# Editing a minibinder against Fibrobacter ferrous iron transport protein A

The target is ferrous iron transport protein A from Fibrobacter, and the binder is an 85-residue miniprotein.

Target sequence: MEPKFSDLKKGDKVEIVGYNEGDARYKSKLLSMGLVRGVTLEVLQIAPLGDPIEVSVLSYRLSLRRQEANVLKLKRV

Starting binder: MIELEIRRNVKDFKAPENGRLYAIVSEEDLIALGRAIRSSKGISVRSEDEEDSVIKIIKGESEEALEKIKKVAEKLGLEAEIRKL

The two are predicted to dock like this:
């Protein structure tokens, strides 16, 4: 089953398997933040208003918005 | 706390109507910047949208780590500046 980023909860771990079709600006933004195929994300916190969502990647942290990150194709790990 | 601001013009992603080849920063270059970020420790990264720019804001405690990322961004032709807060 292919989860959407916006459906993730604190503690969820997912692997990036690619990018969905969508706004190309979002893909370029996420690529420049280090989010490529094979990268694993862990949801650390979700802000009280629902955005942004803080995730960890092995050595660093990112703040992502649901709309932007939904262009990621994910699988649960 | 040290903050690195990297500014990327929106035109860098897609060229204007007739200039599809004039993007200043290619996908390969964006991946290279992302690789530099992935190689760093103890930083946090967020992105802000402006009308004509996407701004990446990177916070960390190590000036050396942020300078490394800044040099990569400048090599790619992006505007980059470190501020001490």
């Amino acid at each position: 089953m292919e989860p959407k980023f916006s459906d993730l909860k604190k503690g969820d771990k997912v692997e990036i398997v690619g990018y969905n079709e969508g706004d190309a600006r979002y893909k370029s933004k996420l690529l420049s933040m280090g989010l490529v195929r094979g990268v694993t994300l862990e949801v650390l916190q979700i802000a009280p208003l629902g955005d942004p969502i803080e995730v960890s990647v092995l050595s660093y942290r990112l703040s992502l918005r649901r709309q932007e990150a939904n262009v990621l194709k994910l699988k649960r790990v | 706390m040290i903050e690195l601001e990297i500014r990327r013009n929106v035109k860098d992603f897609k060229a204007p109507e007739n200039g599809r080849l004039y993007a200043i920063v290619s996908e390969e270059d964006l991946i290279a910047l992302g690789r530099a970020i992935r190689s760093s420790k103890g930083i946090s990264v967020r992105s802000e949208d402006e009308e004509d720019s996407v701004i990446k804001i990177i916070k960390g405690e190590s000036e050396e780590a942020l300078e490394k990322i800044k040099k990569v961004a400048e090599k790619l032709g992006l505007e980059a500046e470190i501020r001490k807060l």

The binder's fourth strand pairs with a target strand, with I43 and V45 making backbone hydrogen bonds to target R61 and S63. Its first helix lays E27, L30 and I31 against a target helix, while I37 and R38 reach target Y60. All structures and binding changes here come from a model's predictions, not from measurements.

Each design is compared with the baseline, meaning the best design so far. Edits are always on the binder.

## R8Y and D12P

R8, on the first strand, grazes target S28 and K29, while D12 sits in a loop with no steady contact. With both edits applied, contact with the target should strengthen, and the pair enters the baseline.

Y8 only brushes target S32, and P12 stays clear of the target. These contacts explain little, and neither edit can be credited alone.

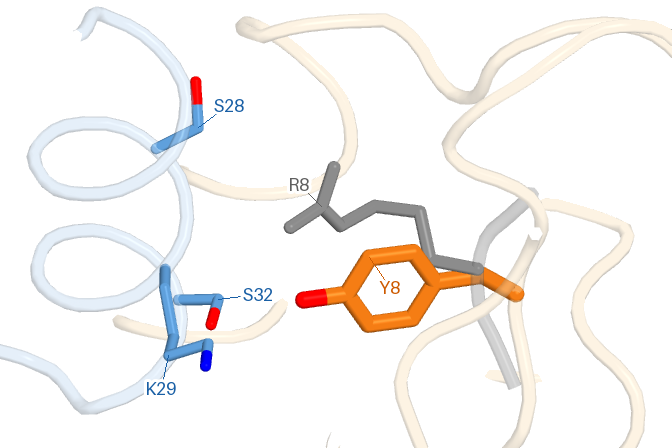
R8Y near target S28, K29 and S32, with the old side chain gray, the new one orange and target residues blue. These views use one predicted model apiece and draw its polar contacts as dashes; only those that persist from model to model count as bonds in the text.

## S47T

S47, on the pairing strand, rests against target K29. For binding, S47T is predicted to be neutral, so serine stays.

Threonine also reaches target M33. Its extra methyl seems to fit without adding much.

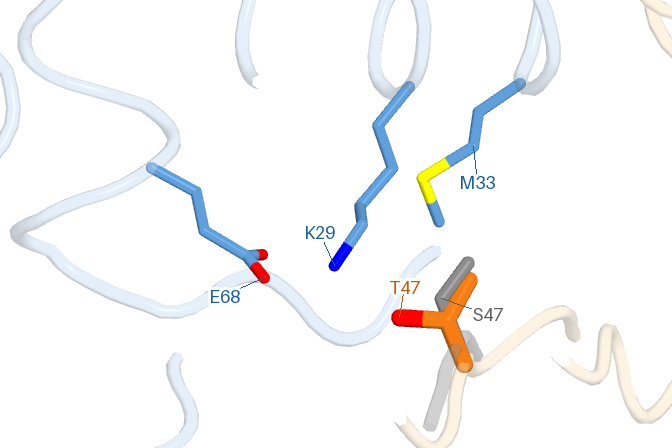
S47T with target K29, M33 and E68.

## R46Q

R46, on the same strand, lightly touches target M33 and S63. Following R46Q, the modelled complex shows essentially unchanged binding, and the baseline stands.

Glutamine makes the same faint contacts, suggesting that the positive charge contributes little here.

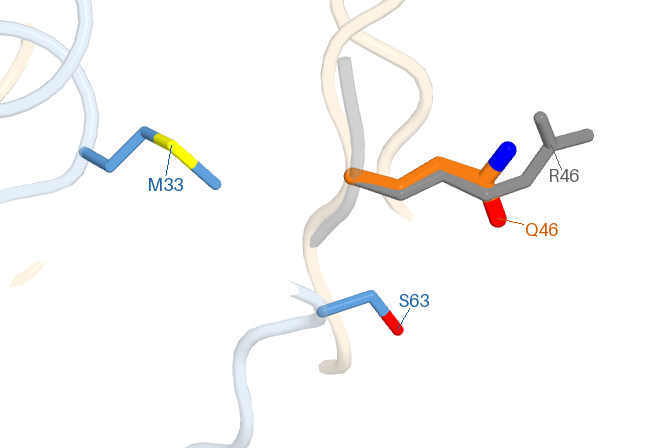
R46Q beside target M33 and S63.

## V45A

V45 sits against target M33 and L62 and forms backbone hydrogen bonds with target R61 and S63. With V45A, predicted binding appears unaffected, and valine is retained.

Alanine gives up the side-chain packing but keeps both backbone partners. The strand pairing may matter more here than filling the space.

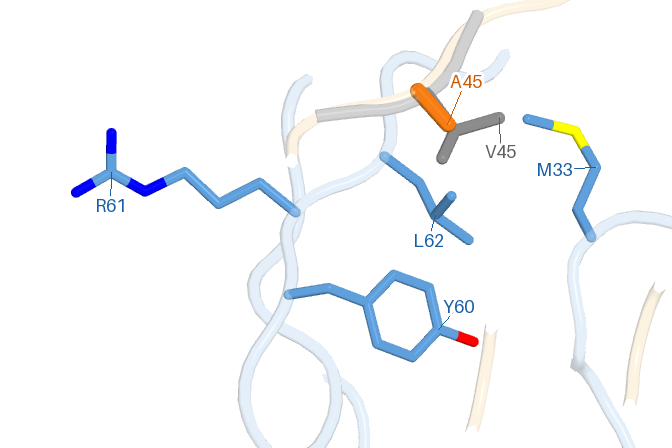
V45A among target M33, Y60, R61 and L62.

## V45R

The same valine, next to target M33 and L62, now becomes arginine. This binder is expected to bind far more weakly, and the edit is dropped.

The model finds no reliable placement for it. Since alanine is tolerated, the likely problem is forcing a long, charged side chain into a tight hydrophobic spot.

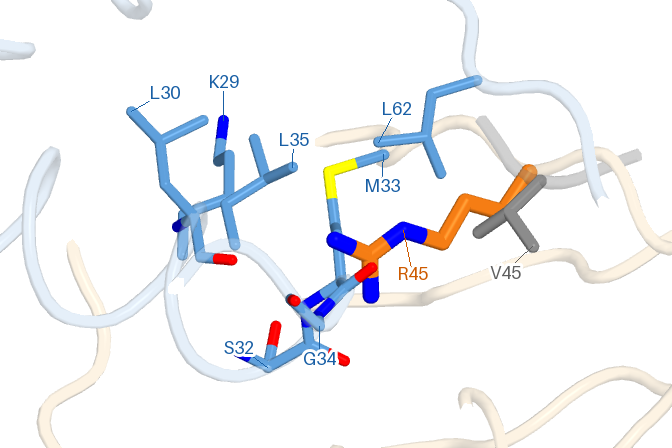
V45R overlaid on the baseline pose, with target K29, L30, S32, M33, G34, L35 and L62.

## D49F

D49, on the pairing strand, forms a salt bridge with target K29 but also lies near the like-charged target E68. Binding-wise, the D49F variant is predicted to be impaired, so aspartate stays.

Phenylalanine contacts target R25, Y26, K29 and E68, and binder E48 gains a salt bridge to target R65. Even so, this largely charged patch seems to prefer the carboxylate to an aromatic ring.

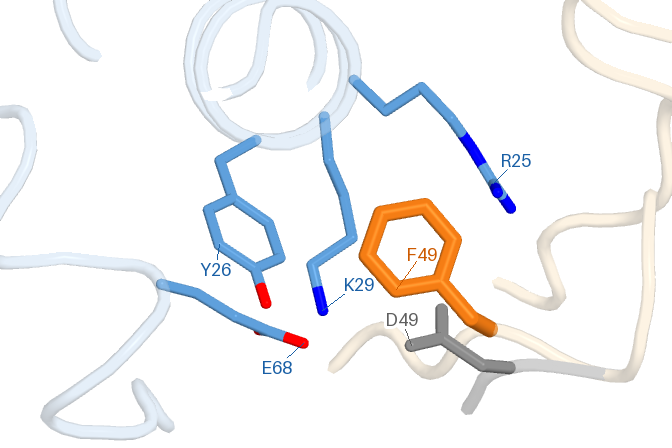
D49F with target R25, Y26, K29 and E68.

## E27S and R38N

Both positions are on the first helix. E27 leans on target L31, while R38 hydrogen-bonds to the backbone of target G34 and lies against target G34, V36, L58 and Y60. When both edits are applied, contact with the target should weaken sharply, and neither is kept.

No dependable pose emerges. The shorter side chains probably cannot reach the old partners, though their separate effects are unknown.

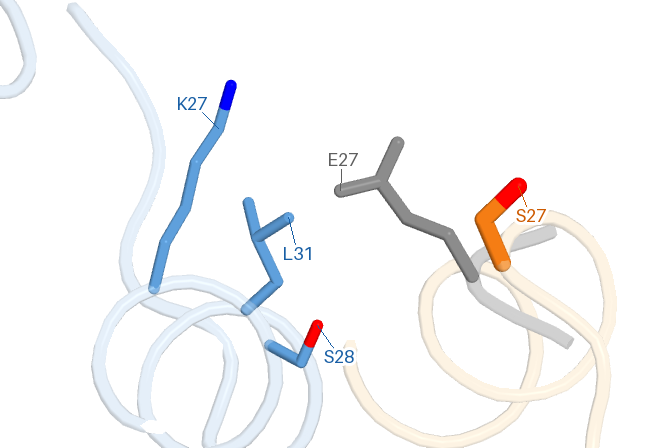
E27S superimposed on the baseline pose, near target K27, S28 and L31.

## I43M

I43 packs against target Y60 and pairs through its backbone with target R61. For binding, I43M is computed to be severely detrimental, and isoleucine remains.

The backbone bond survives, but the Y60 contact goes, as do the contacts of binder I37 with target M33 and binder R38 with target V36. Branched isoleucine may brace this cluster in a way that flexible methionine cannot.

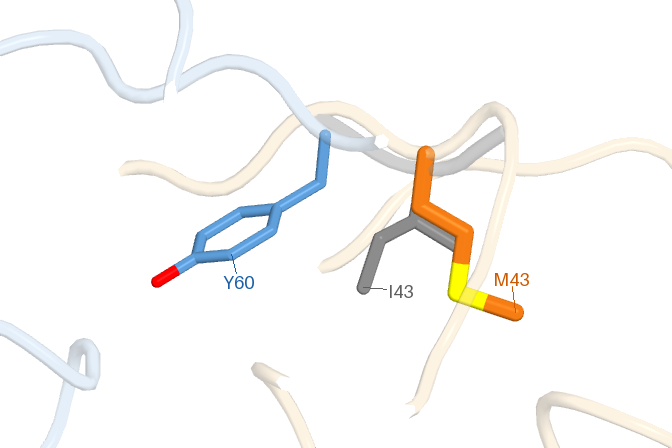
I43M next to target Y60.

## S44H

S44, also on the pairing strand, makes only glancing contact with target R61. Following S44H, the complex shows improved binding in the prediction, and this becomes the baseline.

Histidine lies against R61 and hydrogen-bonds to target S63. Its polar ring appears to add side-chain contacts across strands already joined by their backbones.

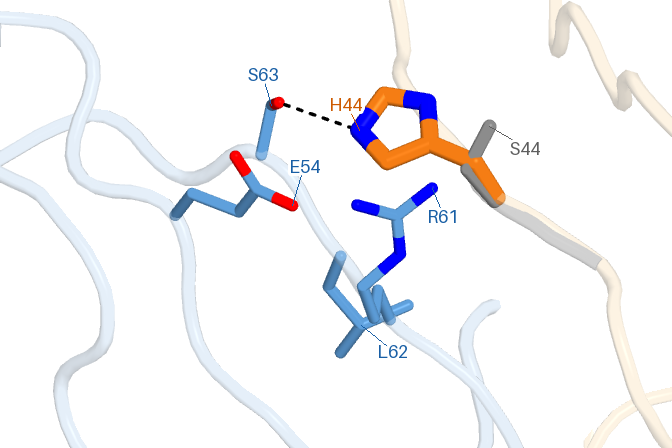
S44H with target E54, R61, L62 and S63.

## V10M

V10 is a loop residue with no consistent target contact. In the presence of V10M, modelled binding appears unaffected, so the edit is set aside.

Methionine reaches target R25, but touching a flexible, charged side chain is apparently worth little.

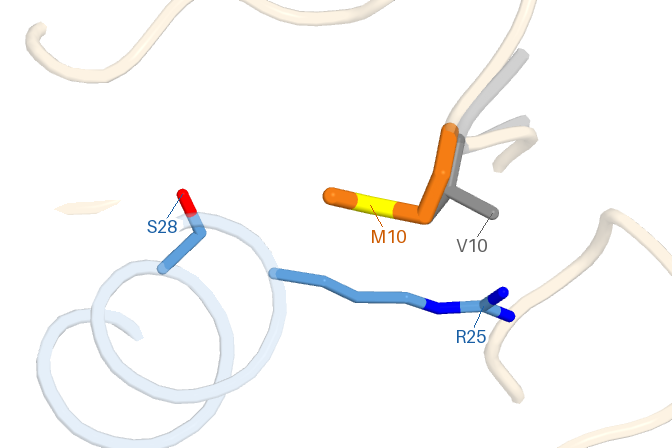
V10M near target R25 and S28.

## Y8F and E27P

Y8 skims target K29 and S32, and E27 rests on target L31. Following these edits, the binder is predicted to bind much more weakly, and the baseline holds.

The model cannot settle on a pose. Proline could distort the first helix, and phenylalanine lacks tyrosine's hydroxyl, but the two effects cannot be separated.

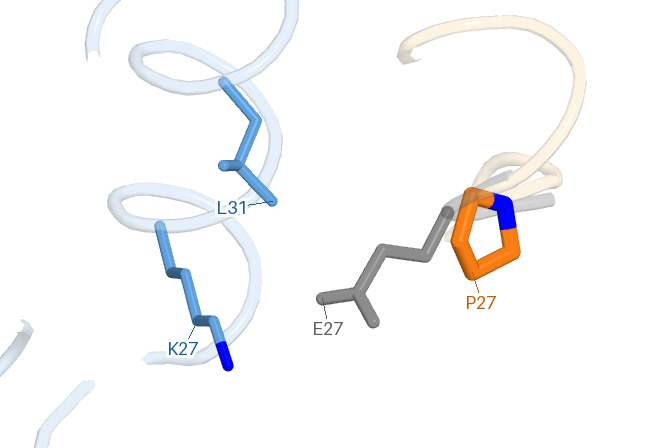
E27P laid over the baseline pose, with target K27 and L31.

## K56V

K56, on the fifth strand, hydrogen-bonds to target S32 and lies against target S32 and M33. Binding-wise, the K56V variant is predicted to be improved, and it becomes the baseline.

Valine itself hardly touches either residue. However, binder Y8 now settles on S32 and hydrogen-bonds to the backbone of target S28, while binder V45 reaches target Y60. Removing the long lysine may let its neighbors seat better.

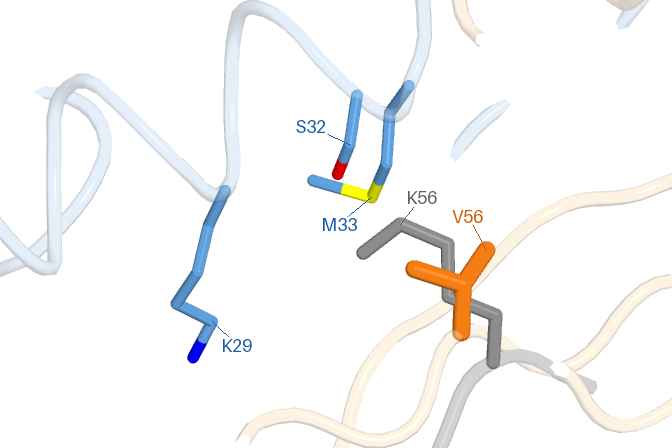
K56V with target K29, S32 and M33.

## R46W and K59R

R46 still only grazes target M33 and S63, and K59, on the fifth strand, has no steady contact. With both edits applied, contact with the target should strengthen, and both are carried forward.

W46 packs against S63, while R59 stays off the interface. Binder H44 also gains target L62, and binder R38 gains target L58. The broad indole is a plausible contributor where glutamine made no difference, but it is never tested alone.

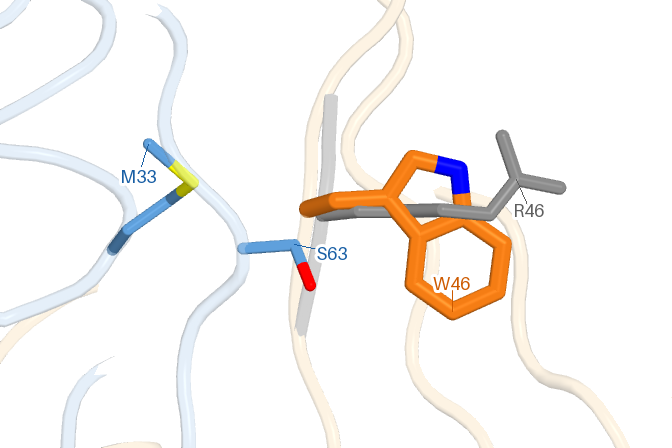
R46W beside target M33 and S63.

## R20H and S47T

R20, on the third strand, makes no lasting contact. S47 now hydrogen-bonds to target K29 and touches target M33. For binding, the pair is expected to be neutral, and the baseline is unchanged.

H20 makes no steady contact either. T47 packs against both target residues without the hydrogen bond, again suggesting that either small side chain will do.

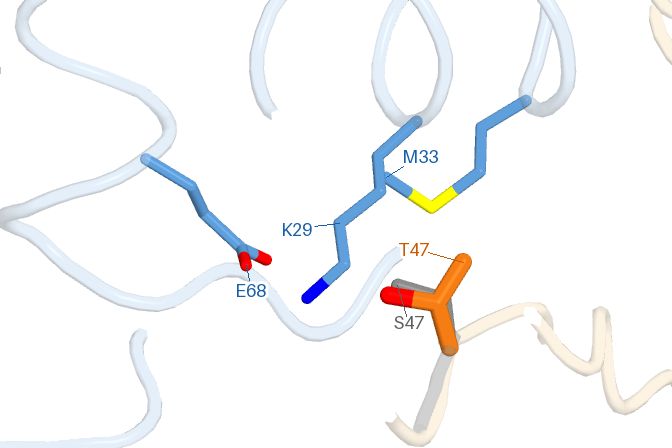
S47T near target K29, M33 and E68.

## L30I

L30, on the first helix, sits against target S28 and L31. Following L30I, the modelled complex shows impaired binding, so leucine stays.

Isoleucine keeps both contacts and adds target S32, while binder S53 loses a backbone hydrogen bond to target R25. The local contacts do not explain the decline, though isoleucine's branching near the backbone may suit the helix less well.

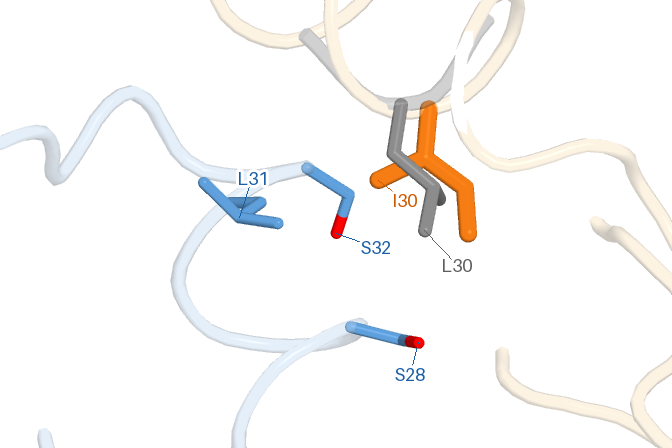
L30I against target S28, L31 and S32.

## V10M and V54T

V10 now brushes target R25, and V54, on the fifth strand, rests on target K29. In the presence of both edits, predicted binding appears diminished, and they are discarded.

M10 contacts target R25 and S28, and T54 still meets K29. Binder Y8 loses its bond to the S28 backbone, and binder D49 loses a salt bridge with R25. V10M alone was neutral on an earlier baseline, which casts suspicion on the more polar threonine without isolating it.

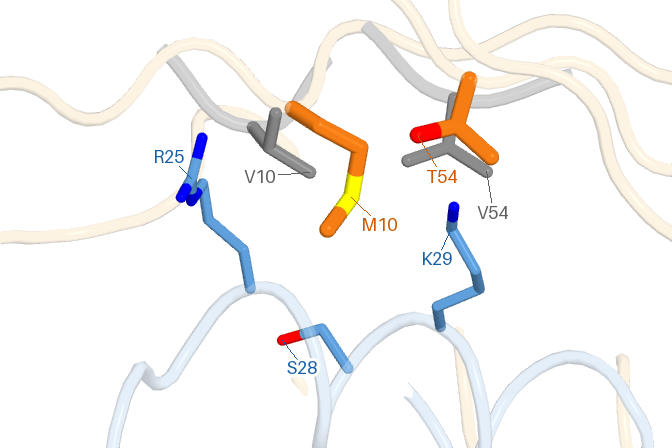
V10M and V54T with target R25, S28 and K29.

## E27G and K41P

E27 forms a salt bridge with target K27 and leans on target L31, while K41, in a loop, lies against target S59. Following these edits, the binder is expected to bind more weakly, and neither is adopted.

G27 has no steady contact, and P41 only skims S59. Binder Y8 again loses its bond to target S28, and binder D49 its bridge to target R25. Losing the glutamate is a plausible cause, but proline may contribute too.

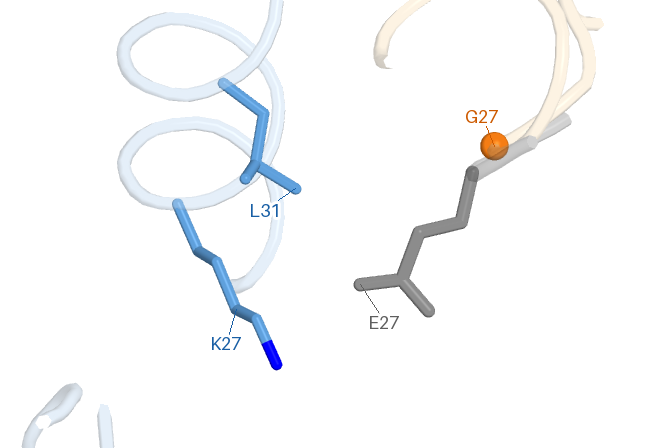
E27G near target K27 and L31.

## What the target wants from a binder

The best design carries R8Y, D12P, S44H, R46W, K56V and K59R. It is predicted to bind far better than the start, with a confidently modelled interface.

Final binder: MIELEIRYNVKPFKAPENGRLYAIVSEEDLIALGRAIRSSKGIHVWSEDEEDSVIVIIRGESEEALEKIKKVAEKLGLEAEIRKL

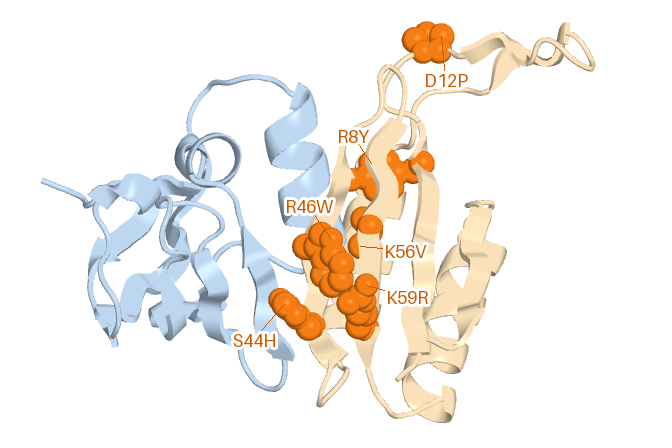
The final complex, with the target pale blue, the binder pale orange and side chains that differ from the start as orange spheres.

The predictions favor a binder strand paired with target S59, R61 and S63 through the backbone of positions 42, 43 and 45. Along it, they favor isoleucine at 43 against target Y60, histidine at 44 and a small nonpolar residue at 45. Tryptophan at 46 has support only alongside K59R, and serine or threonine serves at 47.

Facing the target helix, they favor aspartate at 49 for target R25 and K29, leucine at 30, and valine over lysine at 56, apparently making room for Y8. E27, R38 and V54 look worth keeping, although each was changed only in combination. Every design that replaces E27 fares worse.

The predictions disfavor arginine at 45, methionine at 43, phenylalanine at 49 and isoleucine at 30. Those last two show that touching more of the target does not guarantee better predicted binding.